User: A tryptophan stands out in the largely helical site on this target, a bacterial ABM domain-containing protein.

The target sequence is: MTVFTKTPDQTFFDKHPYAQTPEPPYYAVIFSNQNSGLDPDDYGVTATAMEELAATQDGYLGIESTRNSEGYAITVSYWRDLDAIKNWKQNVDHTVARNKGRDTWYQSYYLRVAKVEKAYCFEQD

The starting minibinder is: NRLRLVKREGNRELWMRRDDDGNWVVLVITTRDGEPEIRRLEFPIKKVPDERSGRIAAEFVFDALQ

Predicted starting complex, target first:
Amino acid sequence: MTVFTKTPDQTFFDKHPYAQTPEPPYYAVIFSNQNSGLDPDDYGVTATAMEELAATQDGYLGIESTRNSEGYAITVSYWRDLDAIKNWKQNVDHTVARNKGRDTWYQSYYLRVAKVEKAYCFEQD
Amino acid sequence: NRLRLVKREGNRELWMRRDDDGNWVVLVITTRDGEPEIRRLEFPIKKVPDERSGRIAAEFVFDALQ
Repeated sequence: MTVFTKTPDQTFFDKHPYAQTPEPPYYAVIFSNQNSGLDPDDYGVTATAMEELAATQDGYLGIESTRNSEGYAITVSYWRDLDAIKNWKQNVDHTVARNKGRDTWYQSYYLRVAKVEKAYCFEQD
Repeated sequence: NRLRLVKREGNRELWMRRDDDGNWVVLVITTRDGEPEIRRLEFPIKKVPDERSGRIAAEFVFDALQ
């Protein structure tokens, strides 16, 4: 059975907050986290700073993030290859180590790396 | 809107200002052998609205770029 899939164009991306990733394959880092209850305003600010830092990294393809009212968040960043992810992880690990003199920003987190092999979009008229 | 020096650590400097839309502009300047390397970041006013939050975000990236 042949499945018809749509590829997003710029008009689609302009309407939605989705990362504007290229055609697959590429990689995703899925970062599920629960904040520690340390000042939630400061946490939100550092999350923004981390996103802007990620955007400066070689191989960065985009990022999507959402957080609920209980401080649980899912952030997905997109990367050209595994080497780009490795370099980014080293920056994250370095940043976490430098900030350990304060309460950690996270009570817990779970990070997964996945290969994106297929992507398609849909929008109601 | 004038760049101000926020922090100096060895050969690295952190500078900040607001742009015309109120967004933060942050420069991390590293000088090696007399030559400056400038890293520029912006933080949107909607997520980083005030002086305190701007300073937190700027210092976060300053530490991360070390």

How do they meet?

Expert: Every structure and binding outcome here is computed by a prediction model rather than measured. The binder's helix lays Ile56 against target Asp42 and Val45, and Phe60 against target Thr46, Ala49, Met50 and Thr95. A binder strand adds Leu41 and Phe43 beside target Glu52.

User: How does a candidate with threonine in place of Arg52 and arginine in place of Ala57 compare with the starting binder?

Expert: Its predicted affinity falls far short, and no reliable bound arrangement emerges. Threonine cannot reproduce Arg52's salt bridge to target Asp42, and arginine may crowd the spot where Ala57 grazes target Val45 and Ala49. Either change could be responsible.

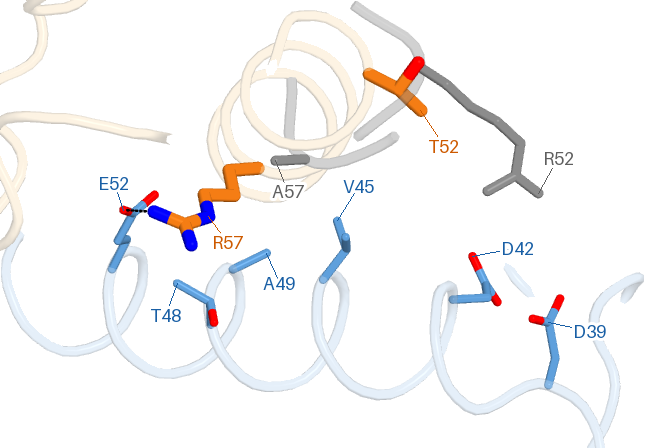
Arginine in place of Ala57 and threonine in place of Arg52, with old side chains gray, new ones orange, and target residues including Asp42, Val45 and Ala49 blue. Dashes in these pictures mark polar contacts in a single prediction; only those that persist from model to model count as bonds in the text.

User: Do tyrosine in place of Phe60 and glutamate in place of Asp63 leave binding intact?

Expert: Yes, predicted binding is essentially untouched, so the starting design stays. Tyrosine's ring keeps phenylalanine's partners. Position 63 trades packing and a salt bridge with target Arg98 for a backbone hydrogen bond to it.

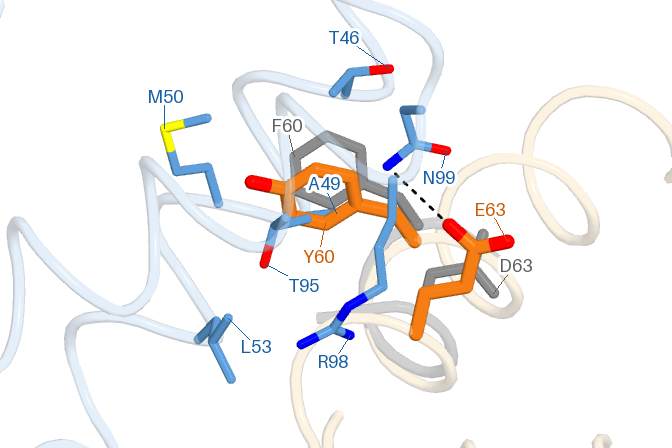
Tyrosine in place of Phe60 and glutamate in place of Asp63, near target Met50, Thr95 and Arg98.

User: With lysine in place of both Glu35 and Glu42, does the binder hold more tightly?

Expert: Yes, it is predicted to, and this becomes the best design so far. The contacts don't explain the gain: position 35 has no steady partner, position 42 still only brushes target Glu52, and binder Asp63 loses its salt bridge to target Arg98.

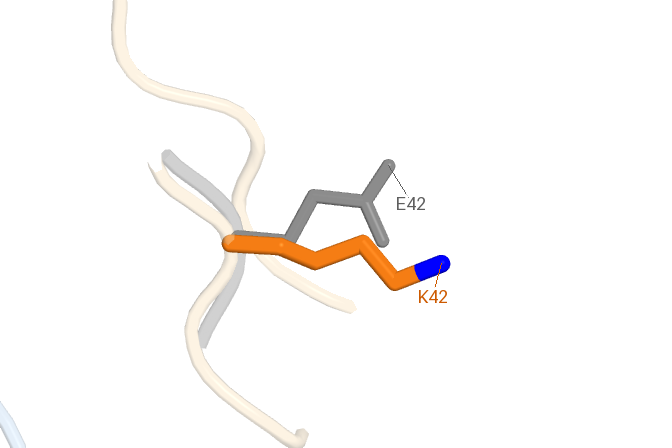
Lysine in place of Glu42, with no target residue close enough to draw.

User: Is a candidate with serine in place of Val48 and leucine in place of Ser53 worth pursuing?

Expert: No, modelled binding is far worse, with no convincing complex. Binder Val48 rests on target Thr48, and Ser53 on target Val45. Serine may give up useful nonpolar contact, while leucine may be too bulky for its position.

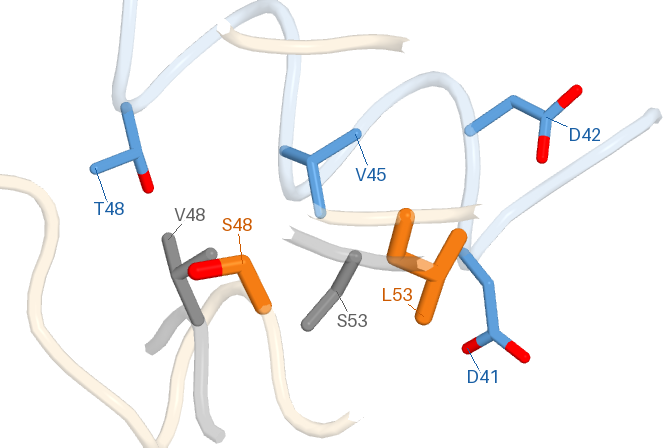
Leucine in place of Ser53 and serine in place of Val48, near target Val45 and Thr48.

User: How does the binder fare against the best design so far with histidine in place of Lys42 and arginine in place of Lys47?

Expert: It matches it closely in predicted affinity, and neither change is kept. Histidine skims target Glu52 as lysine does. Arginine keeps the loop's contact with target Thr48 and adds a hydrogen bond, without evident benefit.

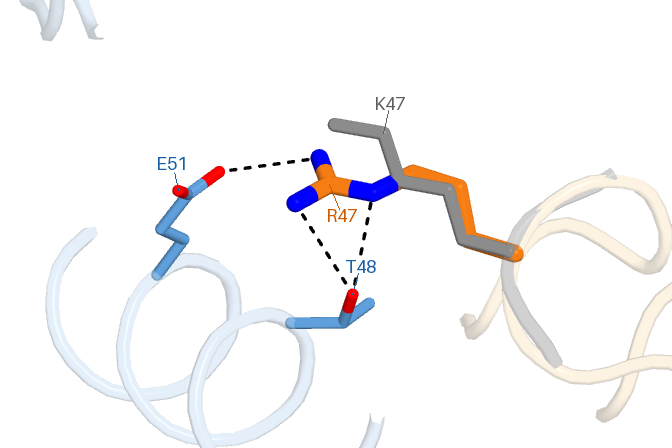
Arginine in place of Lys47, beside target Thr48 and Glu51.

User: Does binding survive leucine in place of Arg39 and glycine in place of Leu65?

Expert: No, predicted binding is severely impaired, and the binder's placement becomes uncertain. Leucine's side chain cannot supply Arg39's hydrogen bond to target Thr56. Glycine removes the side chain touching target Leu53 and may also loosen the binder's helix.

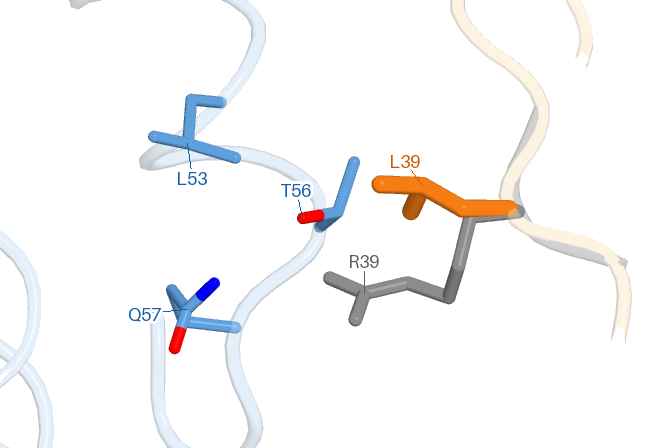
Leucine in place of Arg39, overlaid on the earlier design's pose near target Leu53, Thr56 and Gln57.

User: Do tyrosine in place of Leu41 and glutamate in place of Ala57 tighten binding?

Expert: No, it is expected to be far weaker, with no dependable pose. Binder Leu41 fits against target Glu52, Leu53 and Thr56, where a ring may not. Glutamate plausibly needs more room than Ala57 has beside target Val45 and Ala49.

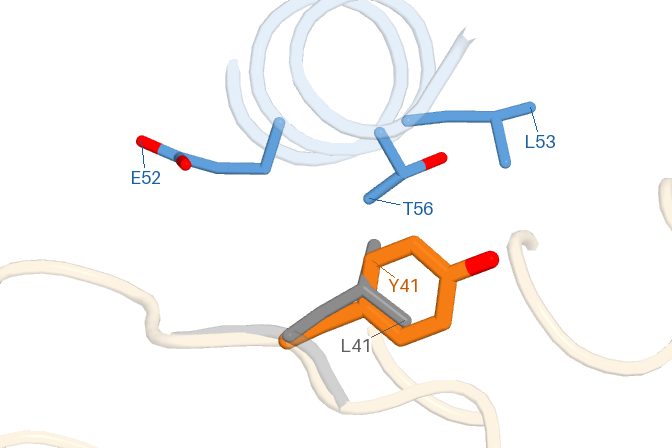
Tyrosine in place of Leu41, overlaid on the earlier design's pose near target Glu52, Leu53 and Thr56.

User: Is there promise in histidine in place of Arg39 with arginine in place of Phe43?

Expert: No, computed binding is far worse, and the complex is poorly defined. Binder Phe43 covers target Ala49 and Glu52 with a flat, nonpolar ring that arginine may imitate badly. Histidine may also be too short for Arg39's hydrogen bond to target Thr56.

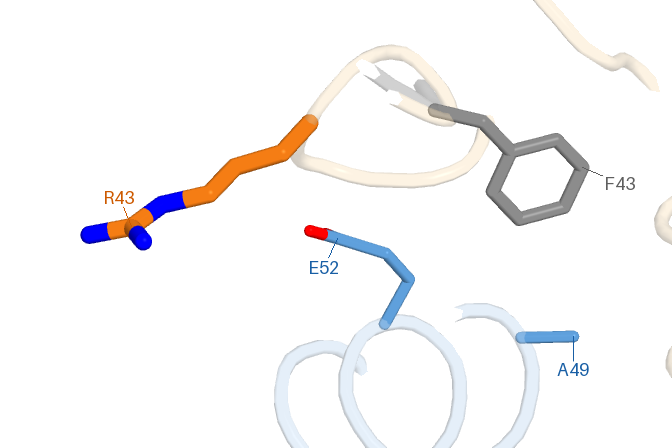
Arginine in place of Phe43, overlaid on the earlier design's pose near target Ala49 and Glu52.

User: How does a candidate with tryptophan in place of Leu41 and tyrosine in place of Ala57 compare?

Expert: It falls far short in predicted affinity and cannot be placed reliably. Both changes add bulk facing the target helix that carries Ala49 and Leu53, so crowding is a reasonable inference, though neither is tested alone.

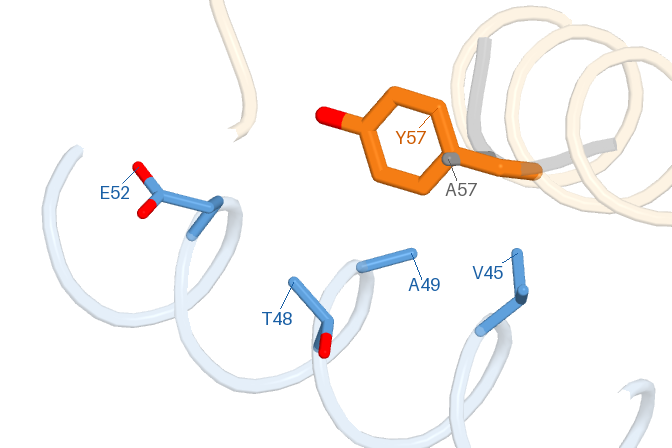
Tyrosine in place of Ala57, near target Val45, Thr48, Ala49 and Glu52.

User: Do arginine in place of Lys42 and methionine in place of Ser53 leave binding intact?

Expert: No, they impair predicted binding. Position 42 still only grazes target Glu52. Methionine keeps the contact with target Val45 and reaches target Asp41 too, so touching more is not necessarily better. That acidic neighbour may suit a large nonpolar side chain poorly.

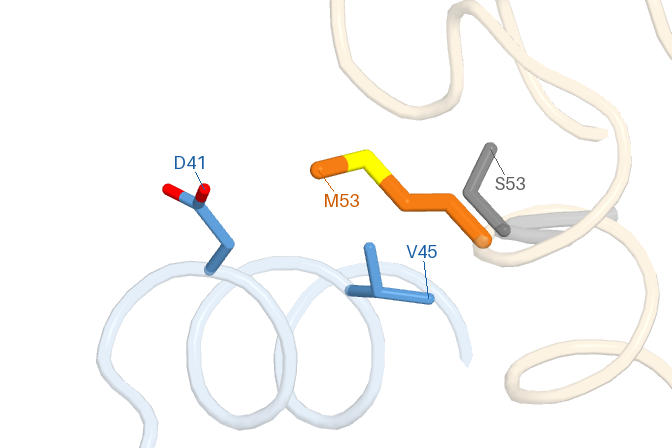
Methionine in place of Ser53, beside target Asp41 and Val45.

User: Does arginine in place of Lys42 with phenylalanine in place of Ser53 give tighter binding than the best design so far?

Expert: No, modelled binding is far weaker, with no trustworthy pose. This candidate differs from the previous one only at position 53, so phenylalanine accounts for the further decline. Its rigid ring probably cannot fit where serine meets target Val45.

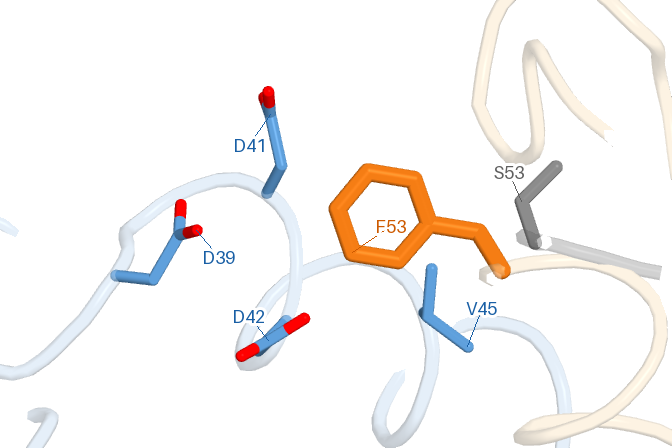
Phenylalanine in place of Ser53, near target Asp41, Asp42 and Val45.

User: Is a candidate with glutamate in place of Leu27 and methionine in place of Ala64 worth pursuing?

Expert: Yes, it is predicted to bind far better and becomes the best design so far. Binder Ala64 rests only on target Thr95, whereas methionine also reaches target Leu53, Trp88, Asn91 and Val92, with a backbone hydrogen bond to His94. Binder Glu59 and Phe60 gain contacts with target Trp105 and Tyr106, respectively. Position 27 has no steady contact either way, so methionine filling a largely nonpolar pocket is the likelier cause.

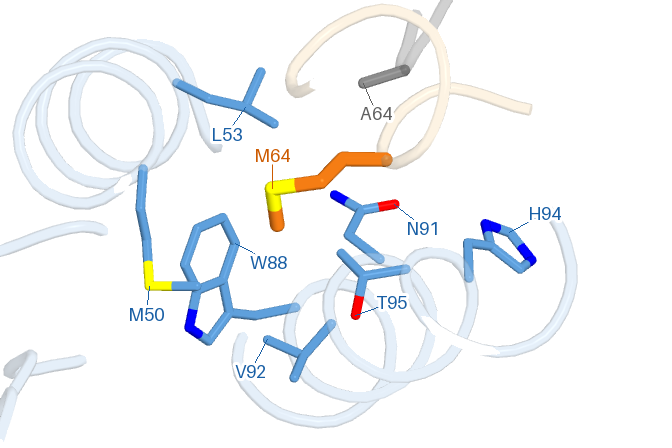
Methionine in place of Ala64, among target Leu53, Trp88, Asn91, Val92 and Thr95.

User: How do methionine in place of Arg12 and alanine in place of Met64 compare with that design?

Expert: They fall far short in predicted affinity. Position 12 has no steady target partner before or after, while alanine retreats to target Thr95 alone. Binder Glu27 is still present, which strengthens the case for Met64, although an indirect effect of losing Arg12 remains possible.

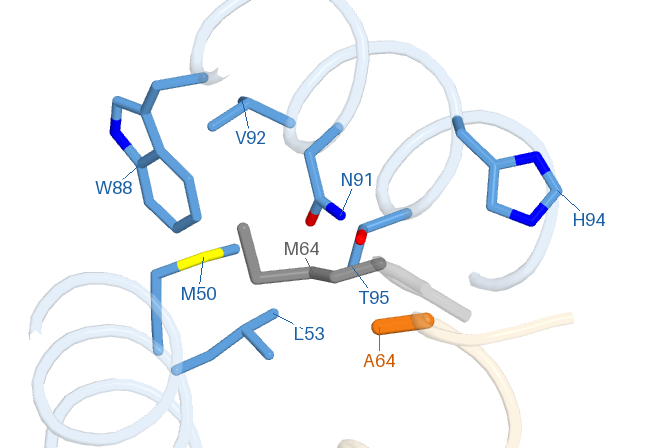
Alanine in place of Met64, near target Leu53, Trp88 and Thr95.

User: Is binding preserved with leucine in place of both Val61 and Met64?

Expert: No, computed binding suffers greatly. Binder Leu61 sits more fully against target Ala49, but Leu64 touches only target Leu53 and Thr95, and binder Arg39 loses its hydrogen bond to target Thr56. Branched leucine seems unable to match methionine's reach toward target Trp88.

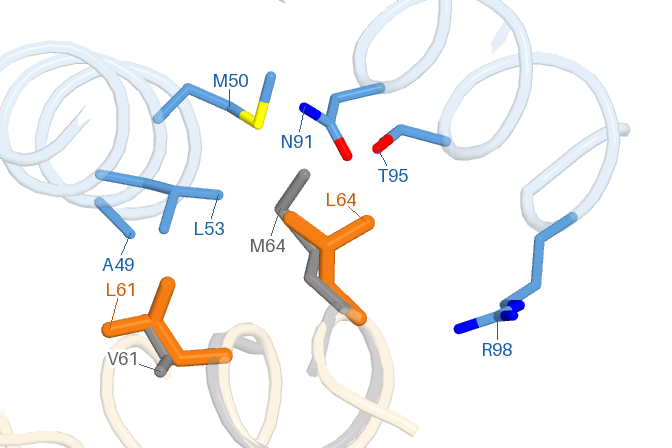
Leucine in place of Met64 and Val61, with the old binder overlaid on the new pose near target Ala49, Leu53 and Thr95.

User: Does the binder hold more tightly with lysine in place of Glu59 and alanine in place of Met64?

Expert: No, far less tightly in the prediction. Alanine keeps target Thr95 and makes a backbone hydrogen bond to Asn91, but leaves the rest of the pocket. Binder positions 59, 60 and 63 also lose contacts with target Trp105. Since alanine accompanies a large loss without this lysine too, lysine's share is unclear.

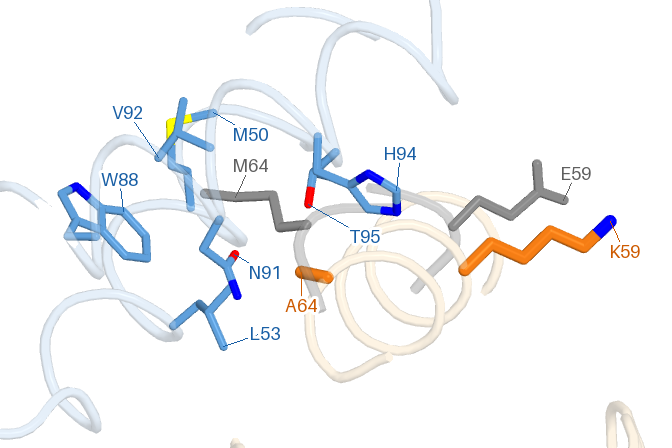
Alanine in place of Met64, near target Trp88, Asn91 and Thr95.

User: Are aspartate in place of Glu9 and glutamine in place of Lys42 worth pursuing?

Expert: Not for binding, which is predicted to be about the same, so neither is kept. Position 9 has no steady contact, and glutamine brushes target Glu52 as lysine does. A positive charge at binder position 42 appears dispensable.

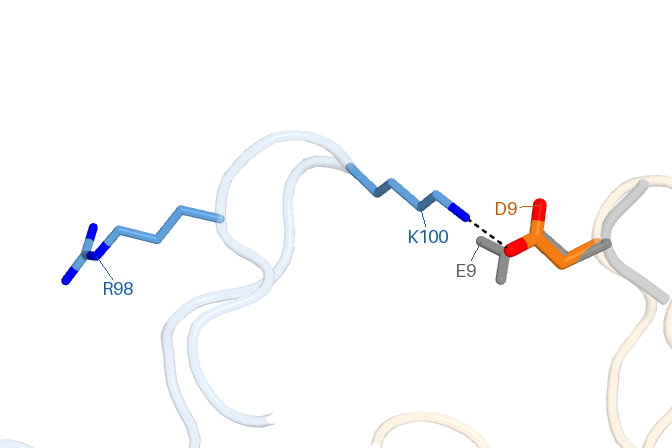
Aspartate in place of Glu9, with target Arg98 and Lys100.

User: Which design comes out best overall?

Expert: The one with lysine in place of Glu35 and Glu42, glutamate in place of Leu27, and methionine in place of Ala64. It is predicted to bind far better than the start, with a confidently modelled interface.

Its sequence is: NRLRLVKREGNRELWMRRDDDGNWVVEVITTRDGKPEIRRLKFPIKKVPDERSGRIAAEFVFDMLQ

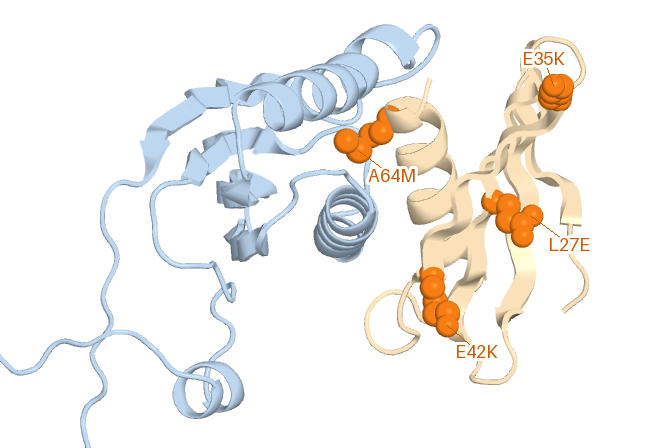
The whole final complex, with the target pale blue, the binder pale orange, and side chains that differ from the start as orange spheres.

User: What does this target want from a binder?

Expert: On the binder's helix, the predictions favor a long, flexible, nonpolar side chain at 64, with methionine reaching target Trp88, and an aromatic ring at 60 over target Ala49 and Met50. Binder Ile56 and Leu65 extend the nonpolar contact, as do Leu41 and Phe43 on the strand and Val48 in the loop. Around them, binder Arg52 pairs with target Asp42, binder Arg39 hydrogen-bonds to target Thr56, and binder Glu59 and Asp63 meet target Trp105.

They also favor small residues at binder positions 53 and 57. They disfavor alanine or leucine at 64, large rings at 41, and stripping away the supporting contacts, though most of these lessons rest on paired changes whose separate effects remain uncertain.